# Substitutions in a minibinder against DNA-N1-methyladenine dioxygenase

The target was DNA-N1-methyladenine dioxygenase from Gammaproteobacteria.

Target sequence: MEAFINRINLLPYDGQVNNLGIVIDYPSSLFYNLVTELPWQADIVTLFGKTHITTRQIVWMGDSNIDYQYSGHRRQTIPWTDTMFHVKQHVEQQLSALGIDANFNSCLLNYYPSGDDGMGYHDDDEKELGEQPVIASLSLGATRKFVFKHKKTQDKVELYLESGQLIVMHGDTQSFWKHSITKTKTVATGRISLTFRQIYSNNQS

Starting minibinder sequence: KTAEEMLGIVVKHGLPGHSEDQQKRANELFDKYAVDGEISKEVAESFAKDYRKIFDFLDDDQFESFKADVMAN

Structure prediction before any mutation:
Amino acid sequence: MEAFINRINLLPYDGQVNNLGIVIDYPSSLFYNLVTELPWQADIVTLFGKTHITTRQIVWMGDSNIDYQYSGHRRQTIPWTDTMFHVKQHVEQQLSALGIDANFNSCLLNYYPSGDDGMGYHDDDEKELGEQPVIASLSLGATRKFVFKHKKTQDKVELYLESGQLIVMHGDTQSFWKHSITKTKTVATGRISLTFRQIYSNNQS
Amino acid sequence: KTAEEMLGIVVKHGLPGHSEDQQKRANELFDKYAVDGEISKEVAESFAKDYRKIFDFLDDDQFESFKADVMAN
């Protein structure tokens, strides 16, 4: 992709998000392979002492001995598949070309079967991610609206993330911005988000 | 609204939080307003407004829709 465009910060202030463009040669094939090959499980939401099983599906993949809570439940990673390990290395290479060093040891995969599925505003603020985490998000399948909202000013930055598109969130982004994937009635097909993270040092306990 | 009904409304509007802190605050909020495990119609609007302080909504229309469901019979 064009080097100048992928160096532009998509956030107006208080963080850094770069759009690396379409970085997967055959994103539809990768999407199909991941949907059919991975052990998808419904995500579980627990609030008010009650549990809901969502239509959104997840796979948590990574290096051994990573112990990480998600949506109020302890989850362990499954090992990298050959496909996902190569995707991880490719993503790392794309970031390295911009001078962004990353050594990802985990990927949270979210499968949104249709536009009826989304995710409300949140940040990736877990202490296990450390200061100024580098987080890469690779999209596959349907184009979906992805929104950053500043925690204090309420300014919004809206993106439409396409199949094979890679963005990187780094700097102070998680400290100052929340992000969401907007539900929509106009998208009937599925999307996978691949969220690559480096998780530090809670796996001893 | 019971805990189960309230969770159903939260899920309907796509509002679950990721952080352990947000979940804890939401649970505490429910316990603050609930009497015998239920959020009454009389406190439903106040509950919804306080809930918005924990979890952001995309816009006022999303919040008003959520609030209407919380306040419905």

Every structure and outcome described here came from a model's prediction, not from an experiment.

## Trial 1: Leucine in place of Glu20

With leucine in place of Glu20, in its second helix, the binder had lower predicted affinity than the starting design, which served as the first reference. The glutamate had only grazed the target's Gln69, yet the variant could not be placed reliably. Leucine cannot hydrogen bond with a glutamine side chain, so a polar residue may have suited this spot better.

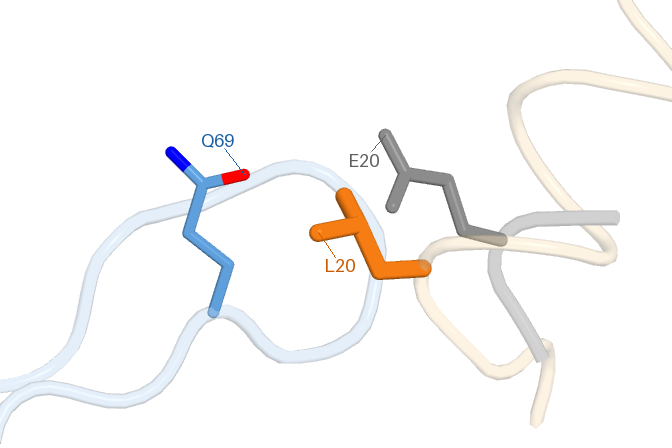
Leucine in place of Glu20 near target Gln69, with the old side chain gray, the new one orange and the target blue. Only one of the repeated predictions is pictured each time, with dashes for its possible hydrogen bonds; a bond that most other predictions lack is treated as absent in the text.

## Trial 2: Glutamate in place of Ala3

Glutamate in place of Ala3, in the first helix, made a poorer predicted binder. The alanine had rested against the target's Phe48 and Lys50, and no dependable binding arrangement emerged without it. Although glutamate can pair with lysine, its bulk and charge probably fitted badly beside the aromatic ring.

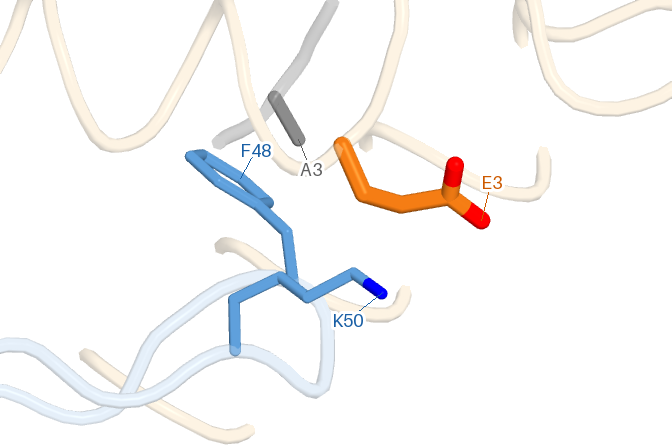
Glutamate in place of Ala3, with target Phe48 and Lys50.

## Trial 3: Glutamine in place of Lys12, isoleucine in place of Asp56, tyrosine in place of Leu58

This trial combined glutamine in place of Lys12, isoleucine in place of Asp56 and tyrosine in place of Leu58, and computed binding went down sharply. In the reference, Lys12 of the first helix brushed target Lys183. In a binder loop, Asp56 formed a salt bridge with target Lys178, and Leu58 lay against target Tyr121.

The variant's position on the target was uncertain. Removing the salt bridge's negative charge was a plausible cost, but the three effects could not be separated.

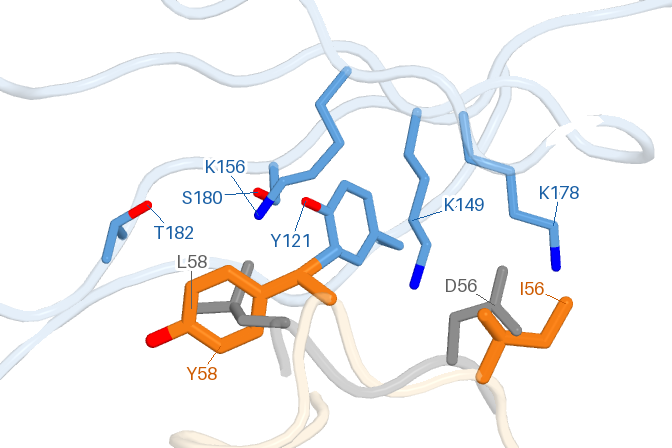
Tyrosine in place of Leu58 and isoleucine in place of Asp56, with target residues including Tyr121, Lys156 and Lys178.

## Trial 4: Arginine in place of Glu4

The design with arginine in place of Glu4 was expected to be a stronger binder. This first-helix position went from skimming the target's Lys50 to lying against it, while binder Phe47 lost contact with target Phe48. Bringing two positive charges together would normally be unfavorable, so contact along the long side chains may have outweighed the repulsion. The variant became the reference.

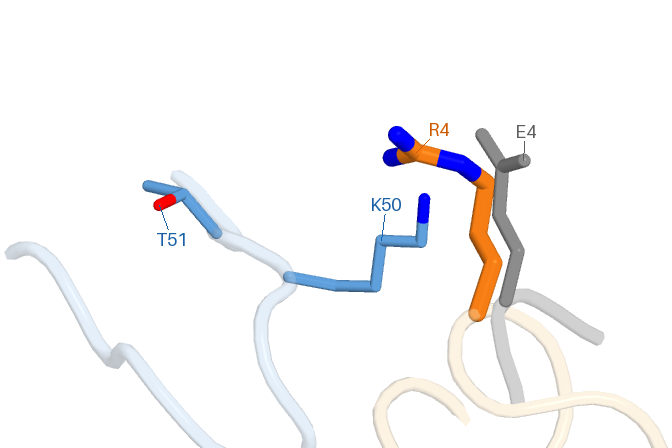
Arginine in place of Glu4, with target Lys50 and Thr51.

## Trial 5: Histidine in place of Gln62

Predicted affinity was much lower with histidine in place of Gln62, in the binder's fourth helix. The glutamine had made only glancing contact with the target's Tyr121 and Lys178, and the variant had no trustworthy placement. Such faint contacts did not explain so large a loss.

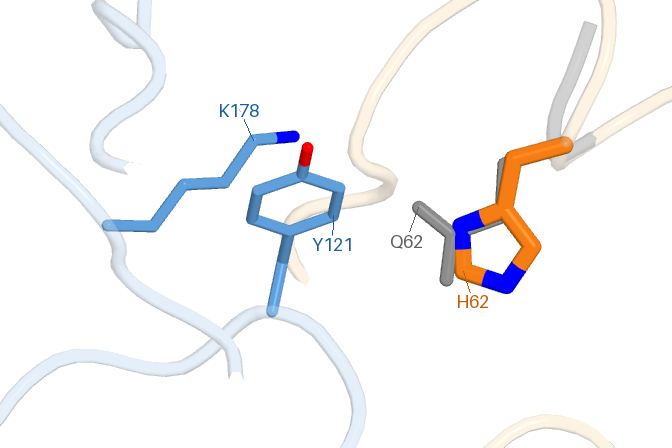
Histidine in place of Gln62, overlaid on the reference pose, with target Tyr121 and Lys178.

## Trial 6: Isoleucine in place of Met6, threonine in place of Val43, glutamate in place of Lys49

Together, isoleucine in place of Met6, threonine in place of Val43 and glutamate in place of Lys49 gave a poorer predicted binder. In the first helix, the isoleucine met target Phe48 as the methionine had, and binder Leu7 gained contacts with target Leu47 and Phe48. The other two positions, in the third helix, had no consistent contact with the target before or after. The contacts left the decline unexplained, and no single substitution could be blamed.

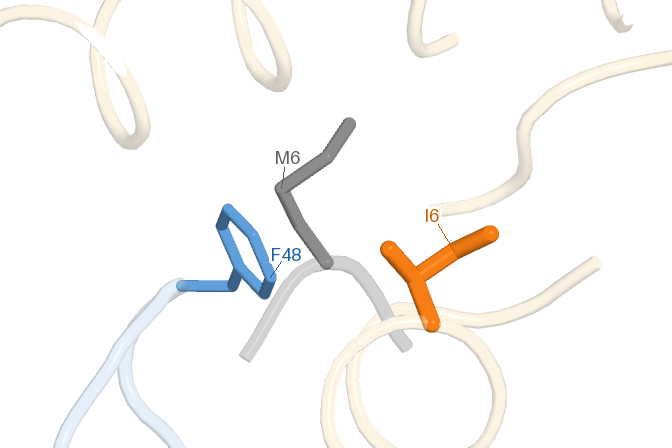
Isoleucine in place of Met6, with target Phe48.

## Trial 7: Aspartate in place of Asn27

Computed binding went up markedly with aspartate in place of Asn27, in the binder's second helix. Both side chains hydrogen bonded to the backbone of target Phe48. The differences appeared in the loop after the binder's first helix, where Gly14 gained a backbone-to-backbone hydrogen bond with target Gly120, and Pro16 settled against target Met119 and His122.

The benefit may therefore have come from how the whole binder was seated, more than from the local bond. This design, carrying Arg4 and Asp27, became the reference.

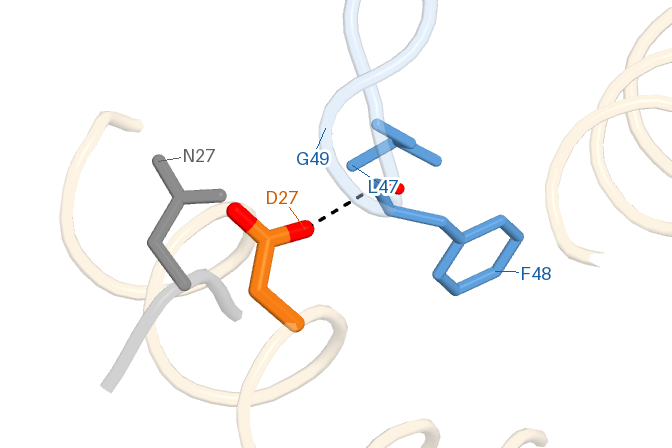
Aspartate in place of Asn27, with target Leu47, Phe48 and Gly49.

## Trial 8: Glutamate in place of Arg4, serine in place of Lys12, isoleucine in place of Tyr51

With glutamate in place of Arg4, serine in place of Lys12 and isoleucine in place of Tyr51, predicted affinity was higher. Restoring glutamate removed the like charge beside target Lys50, but gave up close contact with that lysine and a hydrogen bond to the backbone of target Thr51. Binder Ser12 kept a hydrogen bond to target Lys183, made through its own backbone, and Ile51 in the third helix took over the tyrosine's contact with target Phe48.

Elsewhere, binder Leu7 reached target Leu47 and Phe48, binder Glu20 gained a hydrogen bond to target Gln69, and binder His18 lost its backbone hydrogen bonding to target Ser71. Less positive charge near the target's lysines may have helped, although no substitution was isolated. All three passed into the new reference.

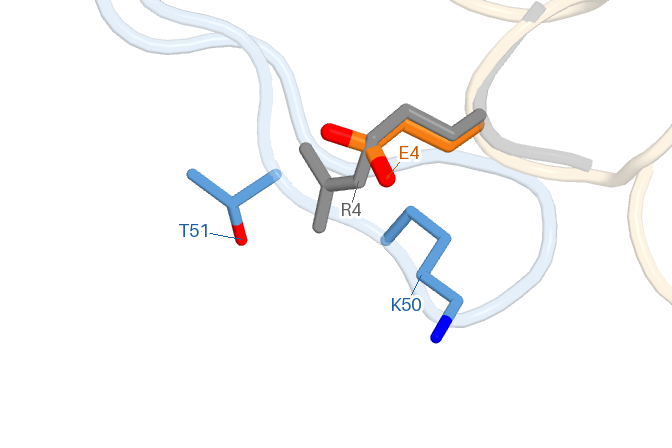
Glutamate in place of Arg4, with target Lys50 and Thr51.

## Trial 9: Tryptophan in place of Leu7

Tryptophan in place of Leu7 produced a far poorer predicted binder. From the first helix, the leucine had nestled among the target's Leu47, Phe48, Lys50, Thr51 and His52. Tryptophan retained Leu47 and His52 of that group, and it also touched target Val45 and hydrogen bonded to its backbone. Binder Val11 lost target His52, while binder Gln23 moved from target Leu47 to Thr46. The large ring apparently fitted the site badly enough to outweigh its new hydrogen bond.

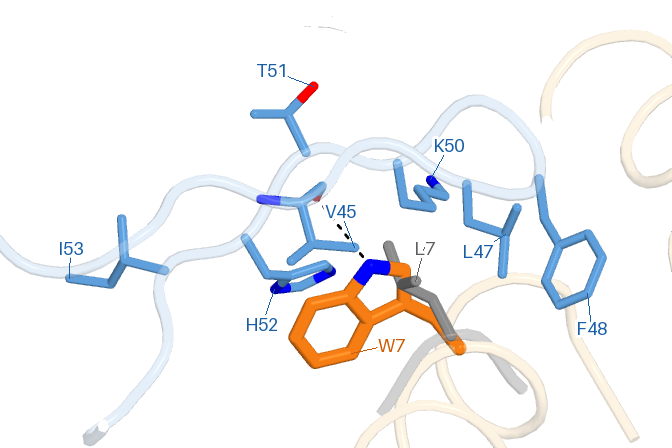
Tryptophan in place of Leu7, with target residues including Val45, Leu47, Phe48 and His52.

## Trial 10: Valine in place of Leu7, threonine in place of Asp59, leucine in place of Gln62

A variant carrying valine in place of Leu7, threonine in place of Asp59 and leucine in place of Gln62 was expected to be a much weaker binder. The shorter valine reached only target Leu47 and His52. At binder loop position 59, a salt bridge with target Lys156 and contact with target Tyr121 gave way to contact with target Lys149. Binder position 62 still only brushed that tyrosine.

Binder Phe57 also lost its backbone hydrogen bond to target Tyr121, although binder Val10 and Ala26 gained contacts with target Leu47 and Phe48, respectively. Both the shorter reach and the missing charge could have contributed.

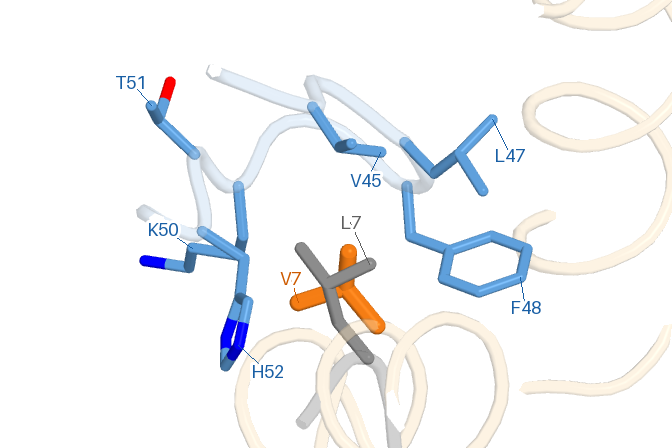
Valine in place of Leu7, with target residues including Leu47, Phe48, Lys50 and His52.

## Trial 11: Leucine in place of Ala3

With leucine in place of the binder's Ala3, computed binding went down. Leucine touched the same target residues, Phe48 and Lys50, and contacts appeared between binder Glu4 and target Lys50 and between binder Leu15 and target Leu47. These additions did not account for the decline. Since glutamate had also fared worse than alanine, the position seemed to favor a small side chain.

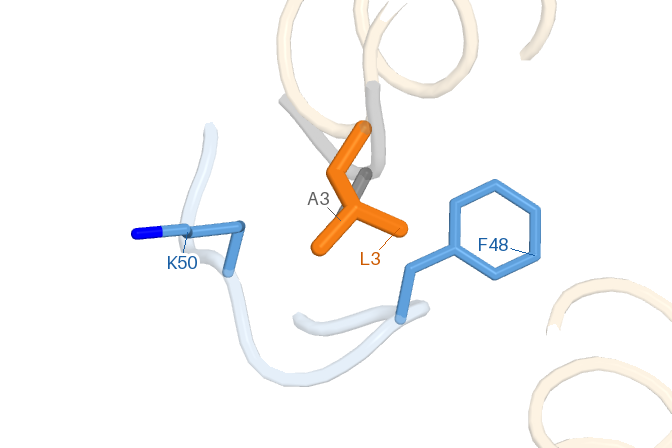
Leucine in place of Ala3, with target Phe48 and Lys50.

## Trial 12: Glutamine in place of Pro16

Glutamine in place of Pro16 left predicted affinity far lower. The loop proline had leaned on the target's Met119 and His122, whereas glutamine met target Val45. Binder Leu7, His18 and Phe57 lost contacts with target Phe48, Ser71 and Gly120, respectively, while binder Glu4 and Val10 gained target Lys50 and Leu47. Proline's ring restricts the backbone and offers a compact nonpolar surface, and both properties may have held this loop in position.

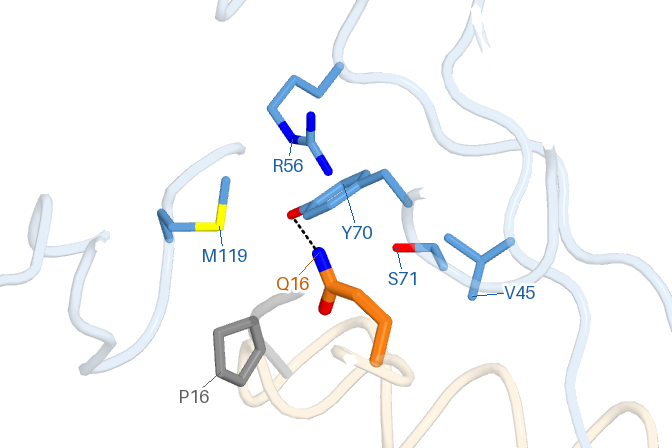
Glutamine in place of Pro16, with the reference binder overlaid on the new pose, near target residues including Val45, Ser71 and Met119.

## Trial 13: Lysine in place of Leu7

Computed binding went down steeply with lysine in place of the binder's Leu7. The leucine's contacts with target Leu47, Phe48 and Lys50 through His52 gave way to an uncertain arrangement. A positive charge was probably costly between nonpolar side chains and a target lysine. Taken with the tryptophan and valine variants, this suggested a site selective for both size and hydrophobicity.

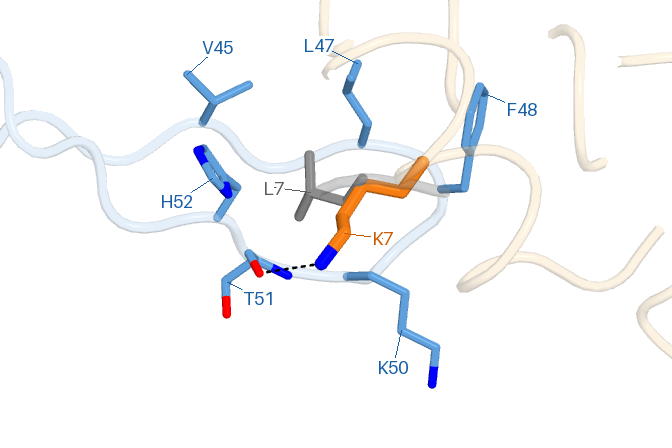
Lysine in place of Leu7, with target residues including Leu47, Phe48, Lys50 and His52.

## Trial 14: Phenylalanine in place of Leu58

The design with phenylalanine in place of Leu58 was a much poorer predicted binder. In the reference, this loop leucine only skimmed the target's Tyr121 and Lys149. Phenylalanine lay against target Val147, Lys156 and Glu158, and its backbone hydrogen bonded to Lys156.

The whole binder shifted. Its Pro16 left target Met119 for Val45 and a backbone bond with Gly120, and its Leu7 and Val11 lost target Phe48 and Val45, respectively. Accommodating the ring seemed to compromise the fit elsewhere.

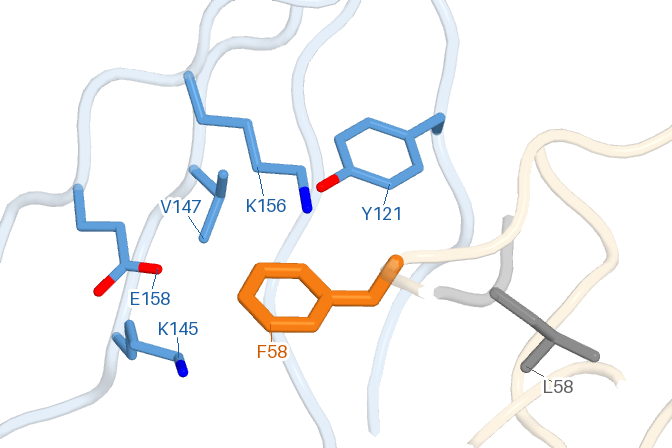
Phenylalanine in place of Leu58, with the reference binder overlaid on the new pose, near target residues including Val147, Lys156 and Glu158.

## Trial 15: Isoleucine in place of Leu58

With isoleucine in place of Leu58, the design was expected to be a far weaker binder. Isoleucine touched target Thr182, and the backbones of binder residues 57 and 58 gained hydrogen bonds to target Lys149 and Lys156, respectively. However, binder Leu7 lost target Phe48, binder Pro16 lost target Met119, and binder Asp56 lost its backbone bond to target Lys178. Because even an isomer disturbed distant contacts, leucine's shape may have mattered for the loop's conformation.

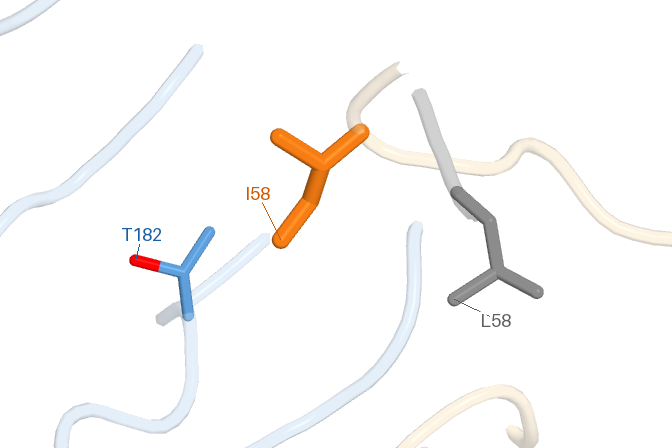
Isoleucine in place of Leu58, with the reference binder overlaid on the new pose, near target Thr182.

## Trial 16: Glutamine in place of Glu4

Predicted affinity was essentially unchanged with glutamine in place of Glu4. Glutamine lay closer against target Lys50 and hydrogen bonded to the backbone of target Thr51, but binder Ala3 and Leu7 lost contact with target Phe48. The gains and losses may have offset each other, and the reference kept Glu4.

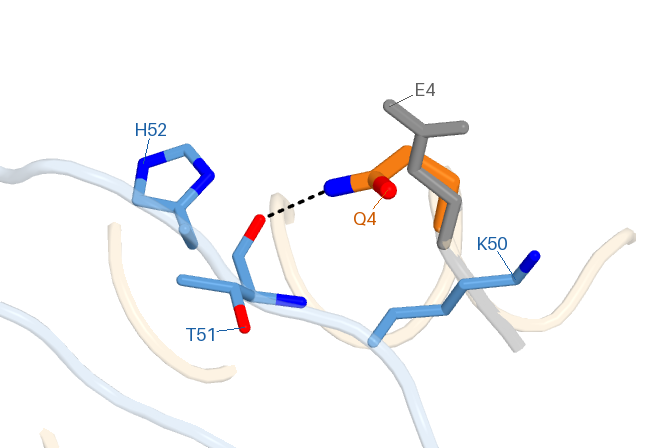
Glutamine in place of Glu4, with target Lys50, Thr51 and His52.

## Trial 17: Proline in place of Val10

Proline in place of Val10 made a far poorer predicted binder. The valine had helped surround target Phe48, and the variant could not be positioned with any certainty. Proline lacks the backbone amide hydrogen that a helix relies on, so it probably distorted the binder's first helix.

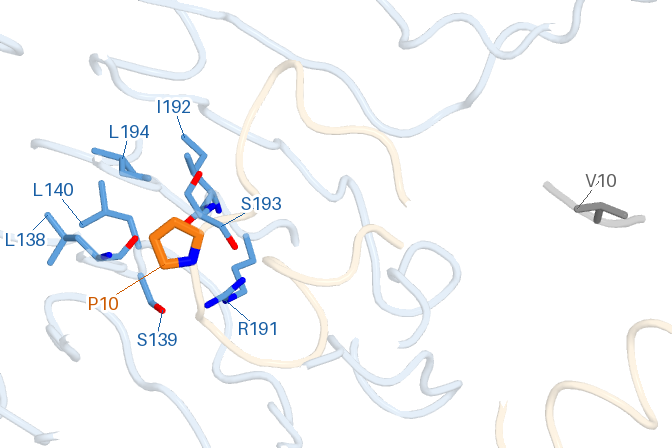
Proline in place of Val10, overlaid on the reference pose, with target residues including Leu138, Leu140, Arg191 and Leu194.

## Trial 18: Asparagine in place of Asp27

With asparagine in place of the binder's Asp27, computed binding stayed about level. The hydrogen bond to the backbone of target Phe48 persisted. This reversal did not undo the large gain of trial 7, which suggested that aspartate's advantage depended on the rest of the sequence, since altered at binder positions 4, 12 and 51. The reference retained Asp27.

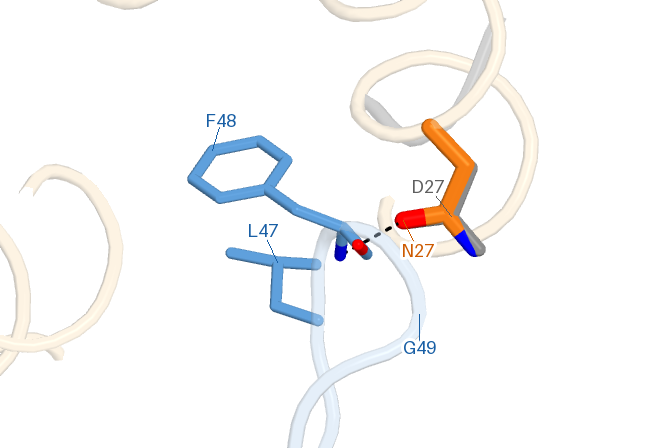
Asparagine in place of Asp27, with target Leu47, Phe48 and Gly49.

## The design with Ser12, Asp27 and Ile51

The best design overall came from trial 8. It was a far better predicted binder than the start, with a confidently modelled interface, and carried serine in place of Lys12, aspartate in place of Asn27 and isoleucine in place of Tyr51.

Final sequence: KTAEEMLGIVVSHGLPGHSEDQQKRADELFDKYAVDGEISKEVAESFAKDIRKIFDFLDDDQFESFKADVMAN

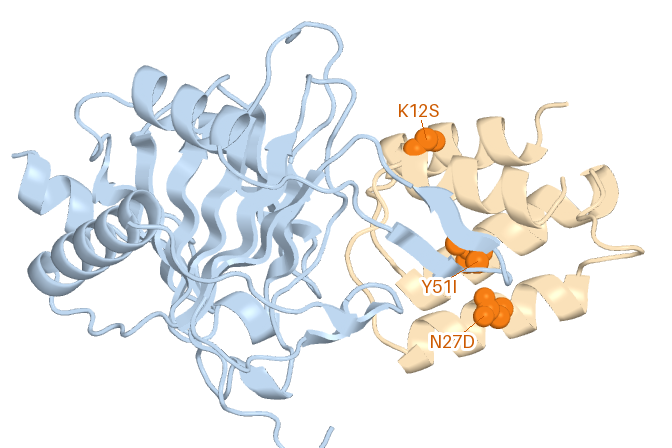
The whole final complex, with the target pale blue, the binder pale orange and the side chains that differ from the start as orange spheres.

## What the predictions favored

The predictions favored a largely nonpolar cradle around the target's Leu47 and Phe48, formed by binder Ala3, Met6, Leu7, Val10, Phe30, Phe47, Ile51 and Phe55. Among the residues tried, position 3 did best small, position 7 as leucine and position 10 as valine. At binder position 27, either aspartate or asparagine supplied the hydrogen bond to the target's backbone.

Around this core, the preferred binder kept Pro16 against target Met119 and His122, a polar Glu20 facing target Gln69, and backbone bonds from its Gly14 and Phe57 to target Gly120 and Tyr121. Its acidic Asp56 and Asp59 paired with target Lys178 and Lys156, although neither was tested alone. Binder position 4 accepted several long polar side chains.

The changes to avoid in the binder were bulk at position 3, a charge or large ring at 7, proline at 10, loss of proline at 16, histidine at 62, and even conservative replacement of Leu58. New local contacts generally did not raise predicted affinity when the binder's loops lost their established ones.